# Designing a minibinder against molybdopterin synthase

The target was the catalytic subunit of molybdopterin synthase from Bacteroidota, an enzyme of molybdenum cofactor biosynthesis.

Target sequence: MTHQILLSETALSIDETYQYLQDPEAGGICLFVGTIRNKNQHKDVEHLTMEAYSAMAKKQMERIANEAATQWPIRKISVSHRTGKLEIGDIAVIIGVCSVHRAEAFKACEWLIDTLKQEVPIWKNEFYTDGSAWLVPHP

Starting binder, 81 residues: EDDIKEDIKILKEFIKEIKKRAKKNGVKQSIIDELDNALDELDSIADEVDSSDDDDDDDDKDRLYKIMKKLVKLMNKIINQ

Modelled complex:
């Protein structure tokens, strides 16, 4: 198993992730693309930042990629997370998995995004049009 | 090596941010106690790193990883309150 870990202040590329996951021995690729949506119930979001403790976040992202490979026969894993200022509709996170068969790709991809939310120190800081701000747990 | 000491510094600053938010939001004392326990353990690890050239670098990294997992969980509890 090989992996690619990225924390980036610039836009994440689905195509770059897909190209990394190419493997002539793999029959399944699963991608999860987490985007920024425009609603909480009572306030319009003006903009947001993704705040990361970057060195620890990268270490944790590498660790969870390795843990996924102990659970399923995965060939490649890509974990990419955006940091800094984002707008509505921007891609915040891309999880990519390739495996010989599709079932392992689905399982590992879901486990990776769930575990990232629990164990990687990255949070969304939402800034509202009324001048208020809110820190939200979000991969 | 210096990576462990830098990680300890980062974790201590993260604990300061968590405590600031916890006090503002009026969380349970047990959460504050867990944060203080994490600070104490970080100080213990720092003292061991300063006093030793021993083979326990992997053990120190595992302890830091466990602390990071706990801190992320505590922050999520405070945010969801």
């Amino acid at each position: 198993m090989t992996h690619q870990i990225l924390l980036s202040e610039t836009a994440l590329s689905i195509d770059e992730t897909y190209q990394y996951l190419q493997d002539p021995e793999a029959g399944g690729i699963c991608l999860f693309v987490g985007t920024i949506r425009n609603k909480n119930q009572h306030k319009d979001v003006e903009h947001l930042t993704m705040e990361a403790y970057s060195a620890m976040a990268k270490k944790q992202m590498e660790r969870i990629a390795n843990e996924a490979a102990t659970q399923w026969p995965i060939r490649k894993i890509s974990v990419s997370h955006r940091t800094g200022k984002l707008e509505i509709g921007d891609i915040a996170v891309i999880i990519g998995v390739c495996s010989v068969h599709r079932a392992e790709a689905f399982k590992a991809c879901e486990w990776l995004i769930d575990t990232l939310k629990q164990e990687v120190p990255i949070w969304k800081n939402e800034f509202y049009t009324d001048g208020s701000a809110w820190l939200v747990p979000h991969p | 090596e210096d990576d462990i000491k830098e990680d300890i510094k980062i974790l201590k600053e993260f604990i300061k941010e968590i405590k600031k938010r916890a006090k503002k939001n009026g969380v349970k004392q047990s959460i504050i106690d867990e944060l203080d326990n994490a600070l104490d353990e970080l100080d213990s690890i720092a003292d061991e790193v300063d006093s030793s050239d021993d083979d326990d670098d992997d053990d120190d990294k595992d302890r830091l990883y466990k602390i990071m997992k706990k801190l992320v969980k505590l922050m999520n509890k405070i945010i969801n309150q």

The site on the target combined helical residues (M56, K59, Q60, R63 and K117 to E119), strand residues (W123 and A133 to V136) and loops (Y53 to A55, V120, P121 and P137). The binder faced it with helix 1, bearing D7, I10, F14 and R21, and helix 3, bearing Y65, M68, K69, V72, M75, N76 and I79.

All structures and outcomes here were computed, and none was confirmed by experiment. Each round made replacements in the binder and compared the result with the baseline, the best design up to then.

## 1. M68D and N76W

Replacing M68 with aspartate and N76 with tryptophan was disfavored by the calculation. On helix 3, M68 had packed against target M56, Q60 and P121, while N76 hydrogen-bonded to target W123. The variant had no reliable modelled pose. Burying a charge in a largely nonpolar patch could have been costly, as could exchanging a small hydrogen-bonding group for a bulky ring. The starting design remained the baseline.

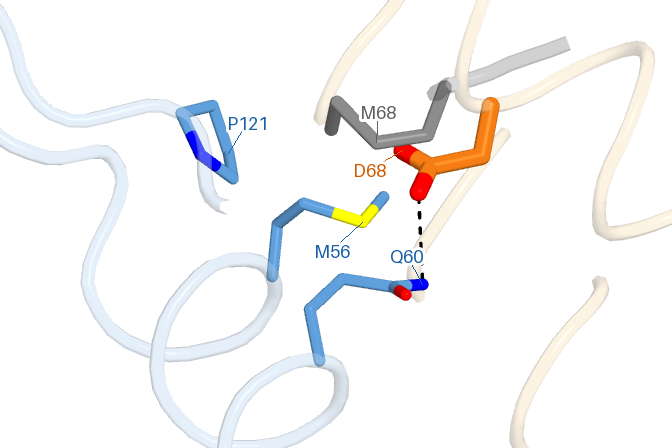
M68D beside target M56, Q60 and P121, with the old side chain gray, the new one orange and target residues blue. Dashes in these pictures mark polar contacts in a single prediction; the text follows the consensus of the predictions, so the two can differ.

## 2. R21G and I79L

Predicted affinity decreased with R21G and I79L. Both original residues had touched target L135, R21 from helix 1 and I79 from helix 3, and I79 also reached target V136 and P137. Glycine removes the side chain and tends to weaken helices, while leucine branches farther from the backbone than isoleucine. Either might have loosened this end of the interface, but the variant's placement was too uncertain to tell. Neither was kept.

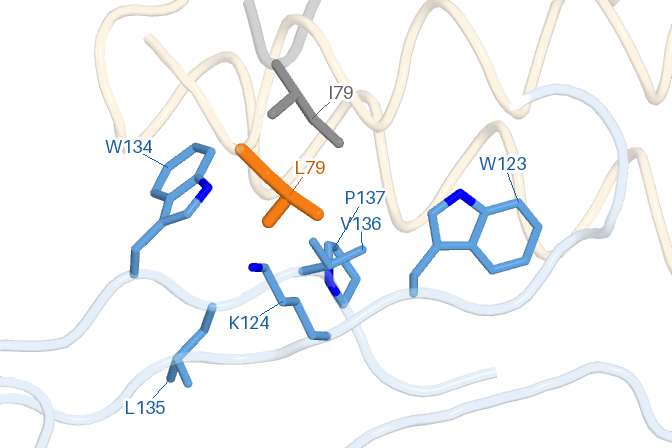
I79L with target W123, L135, V136 and P137.

## 3. D7N, F14L and N80D

Together, D7N, F14L and N80D were predicted to be harmful and were dropped. Binder D7 had formed a salt bridge with target K59, which neutral asparagine cannot do. F14 had rested against target Y53 and W123, where leucine would offer less surface and no aromatic ring. N80 had only grazed target P137. The first two changes were thus the likelier causes, although no dependable complex emerged.

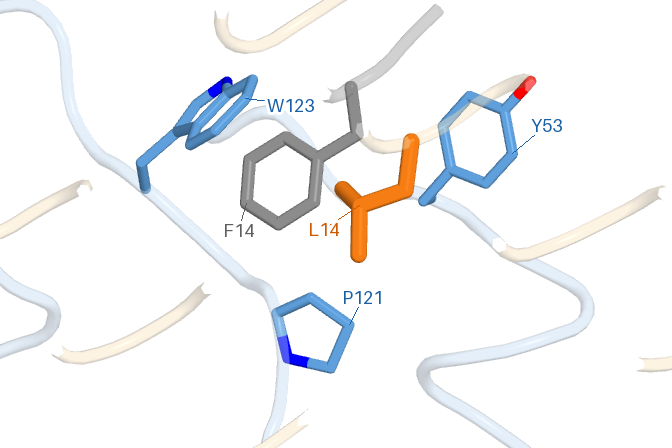
F14L among target Y53, P121 and W123.

## 4. F14D, R21W and V72Q

The calculation strongly disfavored F14D, R21W and V72Q in combination. Binder F14 and V72 had both packed on target W123, with V72 also meeting target E119 and P121. Charged or polar groups at these positions would probably pay for shedding water and gain little in return. Tryptophan also changed the shape that position 21 presented to target L135. The variant could not be placed with confidence, and the baseline stood.

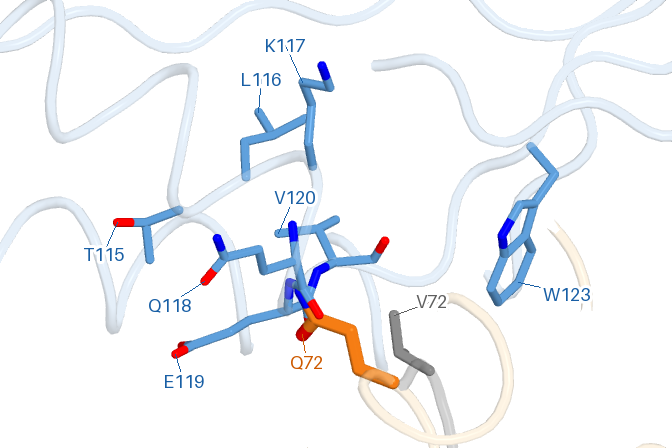
V72Q, laid onto the earlier design's pose, near target Q118, E119, V120 and W123.

## 5. M75I and I79W

M75I with I79W was predicted to be harmful. Flexible binder M75 had lain against target W123, and I79 against target L135 to P137. Both replacements were hydrophobic, so shape may have been the difficulty: isoleucine is shorter and stiffer than methionine, and tryptophan needs much more room than isoleucine. No trustworthy pose was available to check this, and both were discarded.

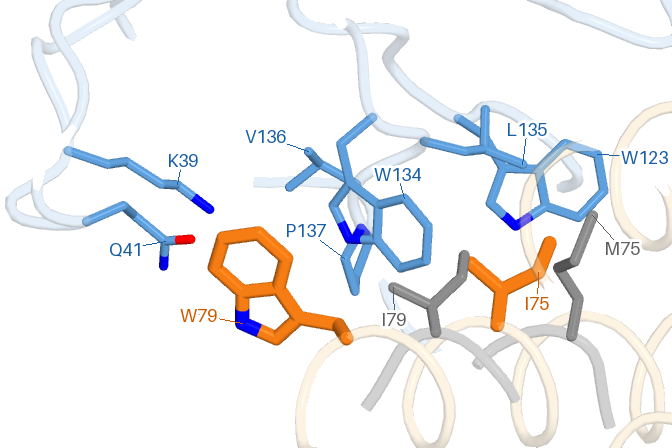
I79W and M75I with target W123 and W134 to P137.

## 6. D7E and M75K

With D7E and M75K, predicted affinity decreased. Glutamate preserved the charge that binder D7 had paired with target K59, though on a longer arm. Lysine brought a charge to where M75 had made nonpolar contact with target W123. Altered salt-bridge geometry or a partly buried charge could account for the result, but the new contacts were unresolved. The baseline did not change.

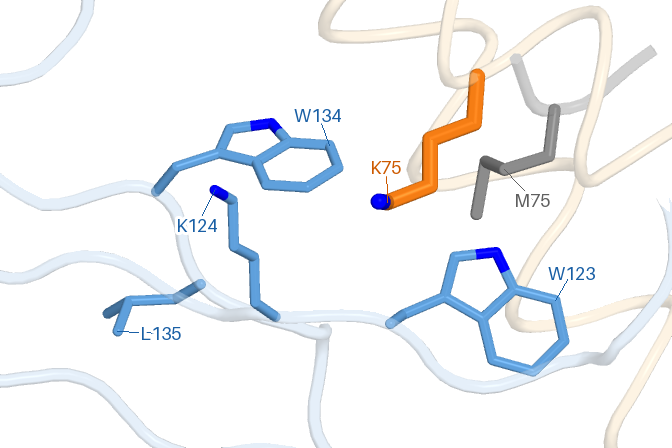
M75K near target W123, K124, W134 and L135.

## 7. I10W and F14V

The pair I10W and F14V was disfavored by the calculation and set aside. These binder positions lie one turn apart on helix 1, and both had packed against target Y53. The replacements moved the aromatic ring from position 14 to position 10. No convincing binding mode resulted, suggesting that a ring at 10 could not substitute for one beside target W123.

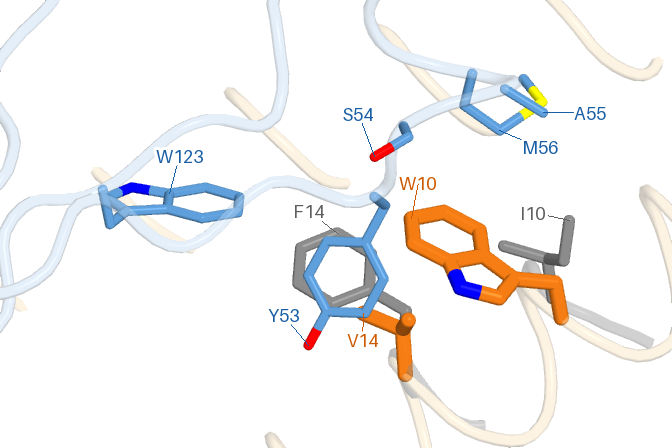
I10W and F14V, laid onto the earlier design's pose, beside target Y53 to M56 and W123.

## 8. F14W, E17P and V72T

Predicted affinity decreased sharply with F14W, E17P and V72T. Binder E17 had only brushed target Y53, but proline lacks a backbone amide hydrogen and may have distorted helix 1. Tryptophan enlarged the ring next to target Y53 and W123, and threonine added a hydroxyl where V72 had met target P121 and W123. The pose was uncertain and the three effects inseparable. None was carried forward.

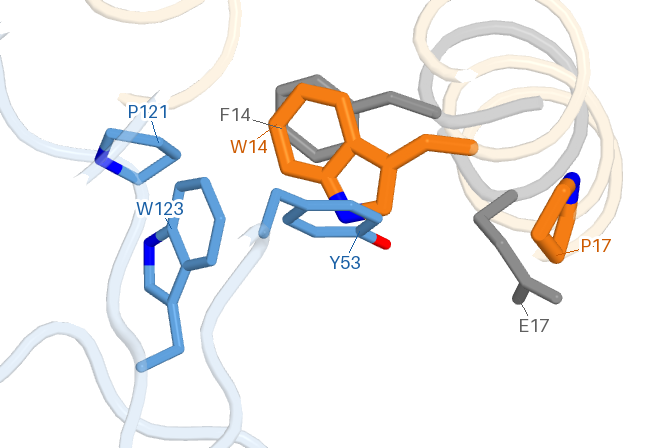
F14W and E17P, laid onto the earlier design's pose, with target Y53, P121 and W123.

## 9. Y65T and N80A

Y65T and N80A were predicted to be harmless, leaving the design about level with the baseline. Binder Y65 had packed on target Q60 and R63 and hydrogen-bonded to target R63 and E119, whereas T65 kept only the packing on R63. A80 lost the faint contact with target P137, and binder K69 now lay near target R63, a like charge. The tyrosine's hydrogen bonds apparently contributed little overall, perhaps because water could satisfy the same groups. The starting design stayed as the baseline.

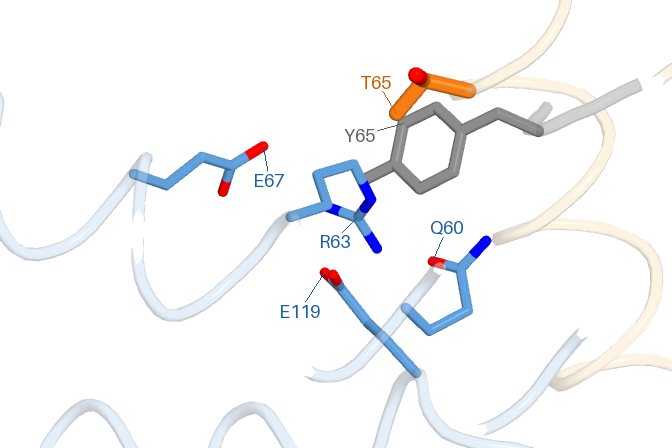
Y65T with target Q60, R63, E67 and E119.

## 10. V72Y and N76E

The calculation disfavored V72Y with N76E. Binder V72 had fitted among target E119, P121 and W123, a space that tyrosine might overfill. One turn along, glutamate lengthened and charged the side chain that had hydrogen-bonded to target W123. The variant lacked a credible pose, so these explanations remained inferences, and neither replacement was retained.

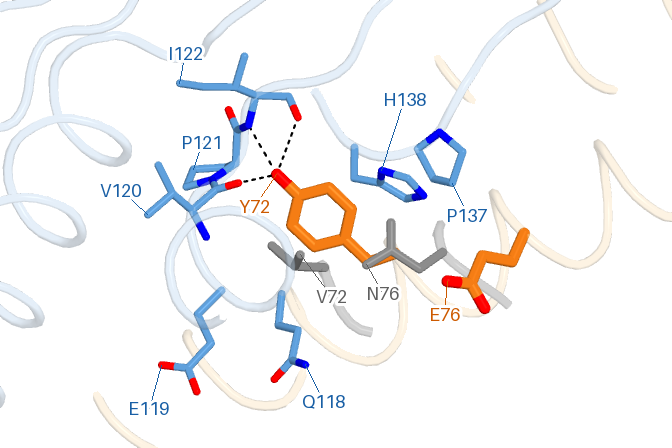
V72Y and N76E near target Q118 to I122 and P137.

## 11. D7S, K69E and M75F

D7S, K69E and M75F were jointly predicted to be harmful. Binder D7 and K69 had formed salt bridges with target K59 and E119, respectively. Serine removed the first charge, and glutamate reversed the second, inviting repulsion. Phenylalanine put a rigid ring where M75 had touched target W123. Poorer charge pairing was a plausible cause, though the model gave no firm placement. The baseline was unchanged.

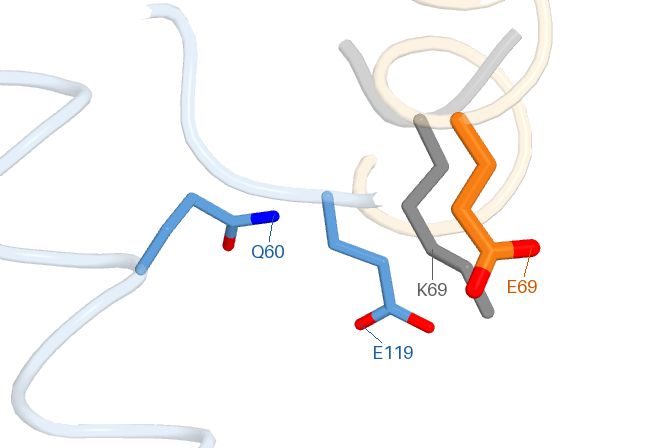
K69E with target Q60 and E119.

## 12. R21H, Y65F and I79V

Predicted affinity increased greatly with R21H, Y65F and I79V, and this design became the baseline. Binder H21 still packed on target L135, and V79 kept the contacts with target L135, V136 and P137. F65 packed on target R63 but gave up the tyrosine's hydrogen bonds and its contact with target Q60.

New contacts appeared elsewhere. Binder I10 reached target A55, F14 reached target S54, and K24 hydrogen-bonded to the backbone of target A133. Shorter side chains at 21 and 79 may have let the helices settle closer, but no replacement could be credited individually.

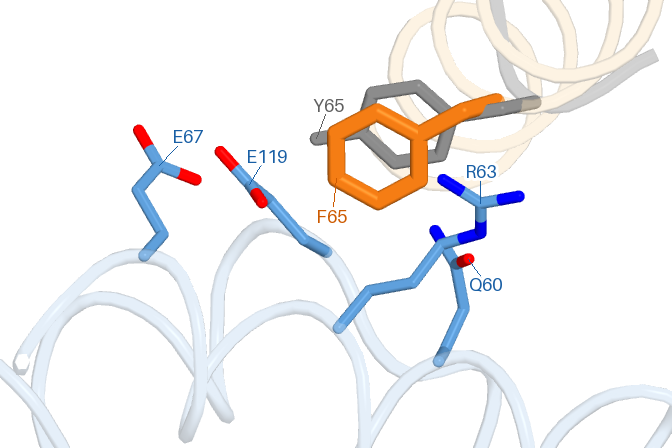
Y65F beside target Q60, R63, E67 and E119.

## 13. H21R, N76W and V79L

H21R, N76W and V79L were strongly disfavored by the calculation. In the new baseline, binder N76 hydrogen-bonded to both target W123 and the backbone of target K117, an arrangement tryptophan was unlikely to reproduce. Arginine and leucine also added bulk at the positions flanking target L135. Crowding was a reasonable guess, although no reliable complex was modelled. All three were rejected.

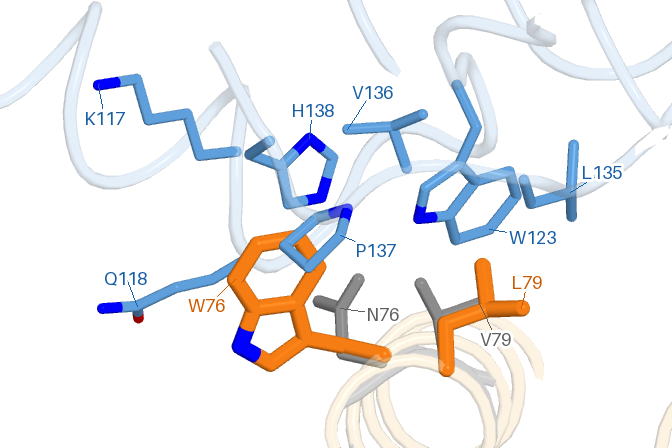
V79L and N76W, laid onto the earlier design's pose, near target K117, W123 and L135 to P137.

## 14. S52G, N76W and V79L

The combination of S52G, N76W and V79L was predicted to be very harmful and was not adopted. Binder S52 sat in a loop without lasting target contact, and the variant again had no dependable pose. Since H21 was retained, its reversal was not needed for a large loss. Suspicion fell on the shared pair, N76W and V79L, which probably disturbed the hydrogen bonds and packing around target W123 and L135.

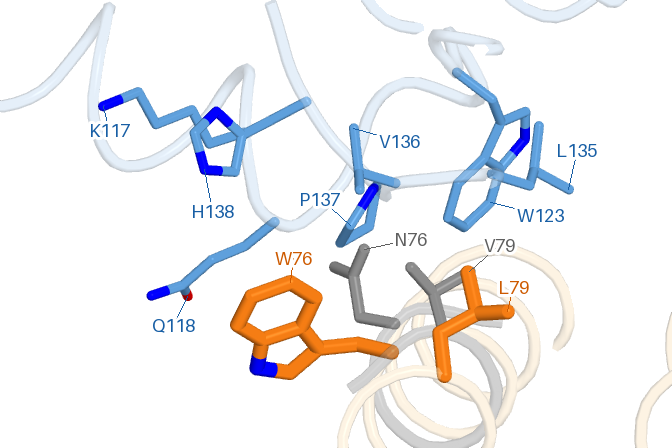
N76W and V79L with target K117, W123 and L135 to P137.

## 15. F14Y, H21L and F65L

With F14Y, H21L and F65L, predicted affinity decreased steeply. Binder F14 had been surrounded by target Y53, S54, P121 and W123, which may have left little room for a hydroxyl. The leucines replaced rings that had packed on target L135 (from H21) and target R63 (from F65). The variant's position was unresolved, and the loss could not be assigned to one replacement. The baseline held.

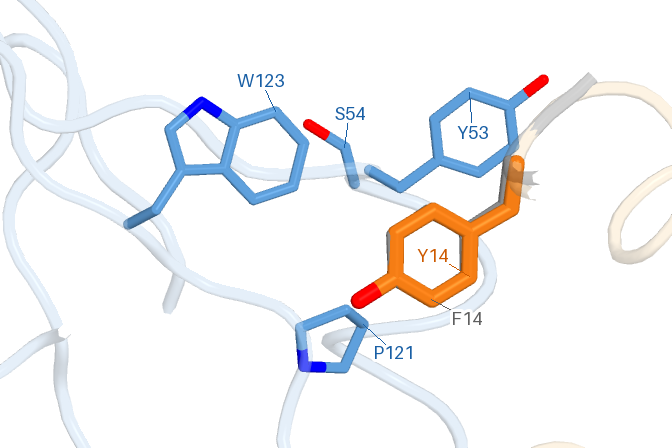
F14Y among target Y53, S54, P121 and W123.

## 16. I10Q, K24Q and F65N

The calculation heavily disfavored I10Q, K24Q and F65N, and they were discarded. Binder I10 had packed on target A55 and M56, nonpolar partners poorly suited to an amide. K24 had bonded to the target A133 backbone and lain against target W134, contacts that shorter glutamine might miss. Position 65, beside target R63, had seemed to tolerate polar threonine, making the other two changes likelier causes. No confident structure confirmed this.

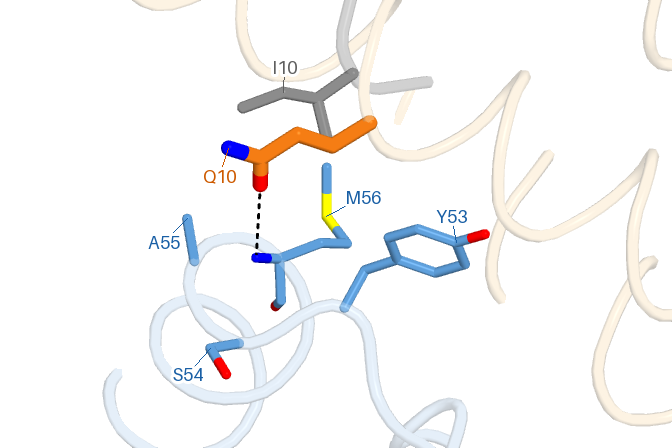
I10Q beside target Y53, S54, A55 and M56.

## 17. K61H and F65L

K61H with F65L was favored by the calculation and became the baseline. Binder position 61 made no persistent target contact before or after, and L65 packed on target R63 as F65 had. Elsewhere, binder H21 and M75 both gained contact with target Y53. This extra packing may have helped, but the contacts did not explain how the replacements produced it. Because F65L also appeared in round 15, that loss more likely involved F14Y or H21L.

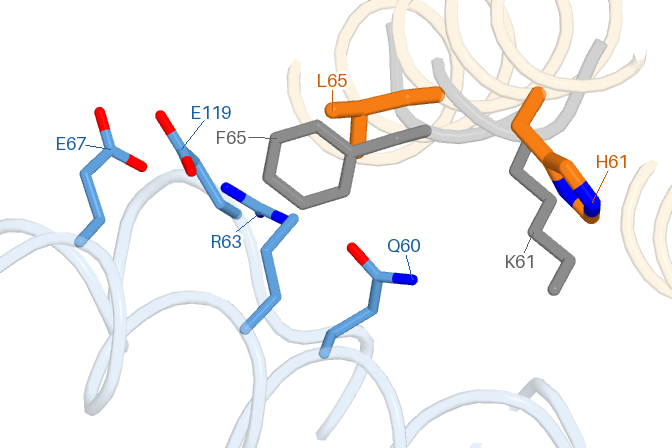
F65L and K61H with target Q60, R63, E67 and E119.

## What the predictions favor

The best design came from round 17 and differed from the start by R21H, K61H, Y65L and I79V. Its modelled interface was confident and its predicted affinity far higher.

Final sequence: EDDIKEDIKILKEFIKEIKKHAKKNGVKQSIIDELDNALDELDSIADEVDSSDDDDDDDDHDRLLKIMKKLVKLMNKIVNQ

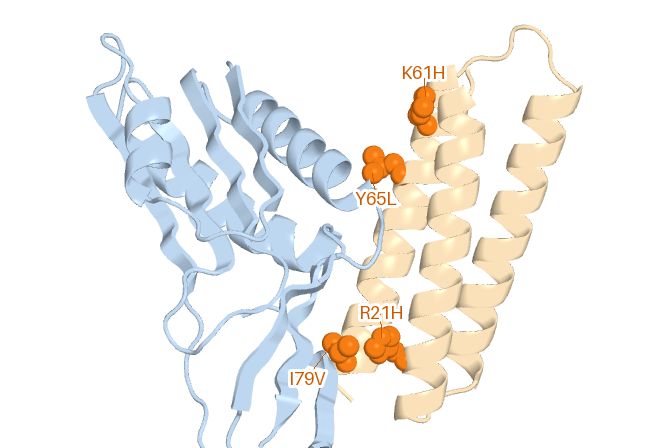
The whole final complex, with the target pale blue, the binder pale orange and side chains that differ from the start as orange spheres.

Every round combined replacements, so preferences at single positions remained inferences. The predictions favored a closely fitted hydrophobic center, with binder F14, V72 and M75 around target W123, and I10, L11 and M68 against target M56. Phenylalanine at 14 and valine at 72 seemed especially hard to replace.

Around this center, the favored designs paired an acid at binder position 7 with target K59 and a base at 69 with target E119. They kept asparagine at 76 for hydrogen bonds to target W123 and the K117 backbone, and lysine at 24 for the target A133 backbone. Beside target L135, they used compact histidine at 21 and valine at 79. Position 65 was more permissive, and leucine packing on target R63 sufficed.

The predictions argued against charged or polar groups in the hydrophobic center, extra bulk at 72, 76 or 79, broken salt bridges, and glycine or proline within helix 1.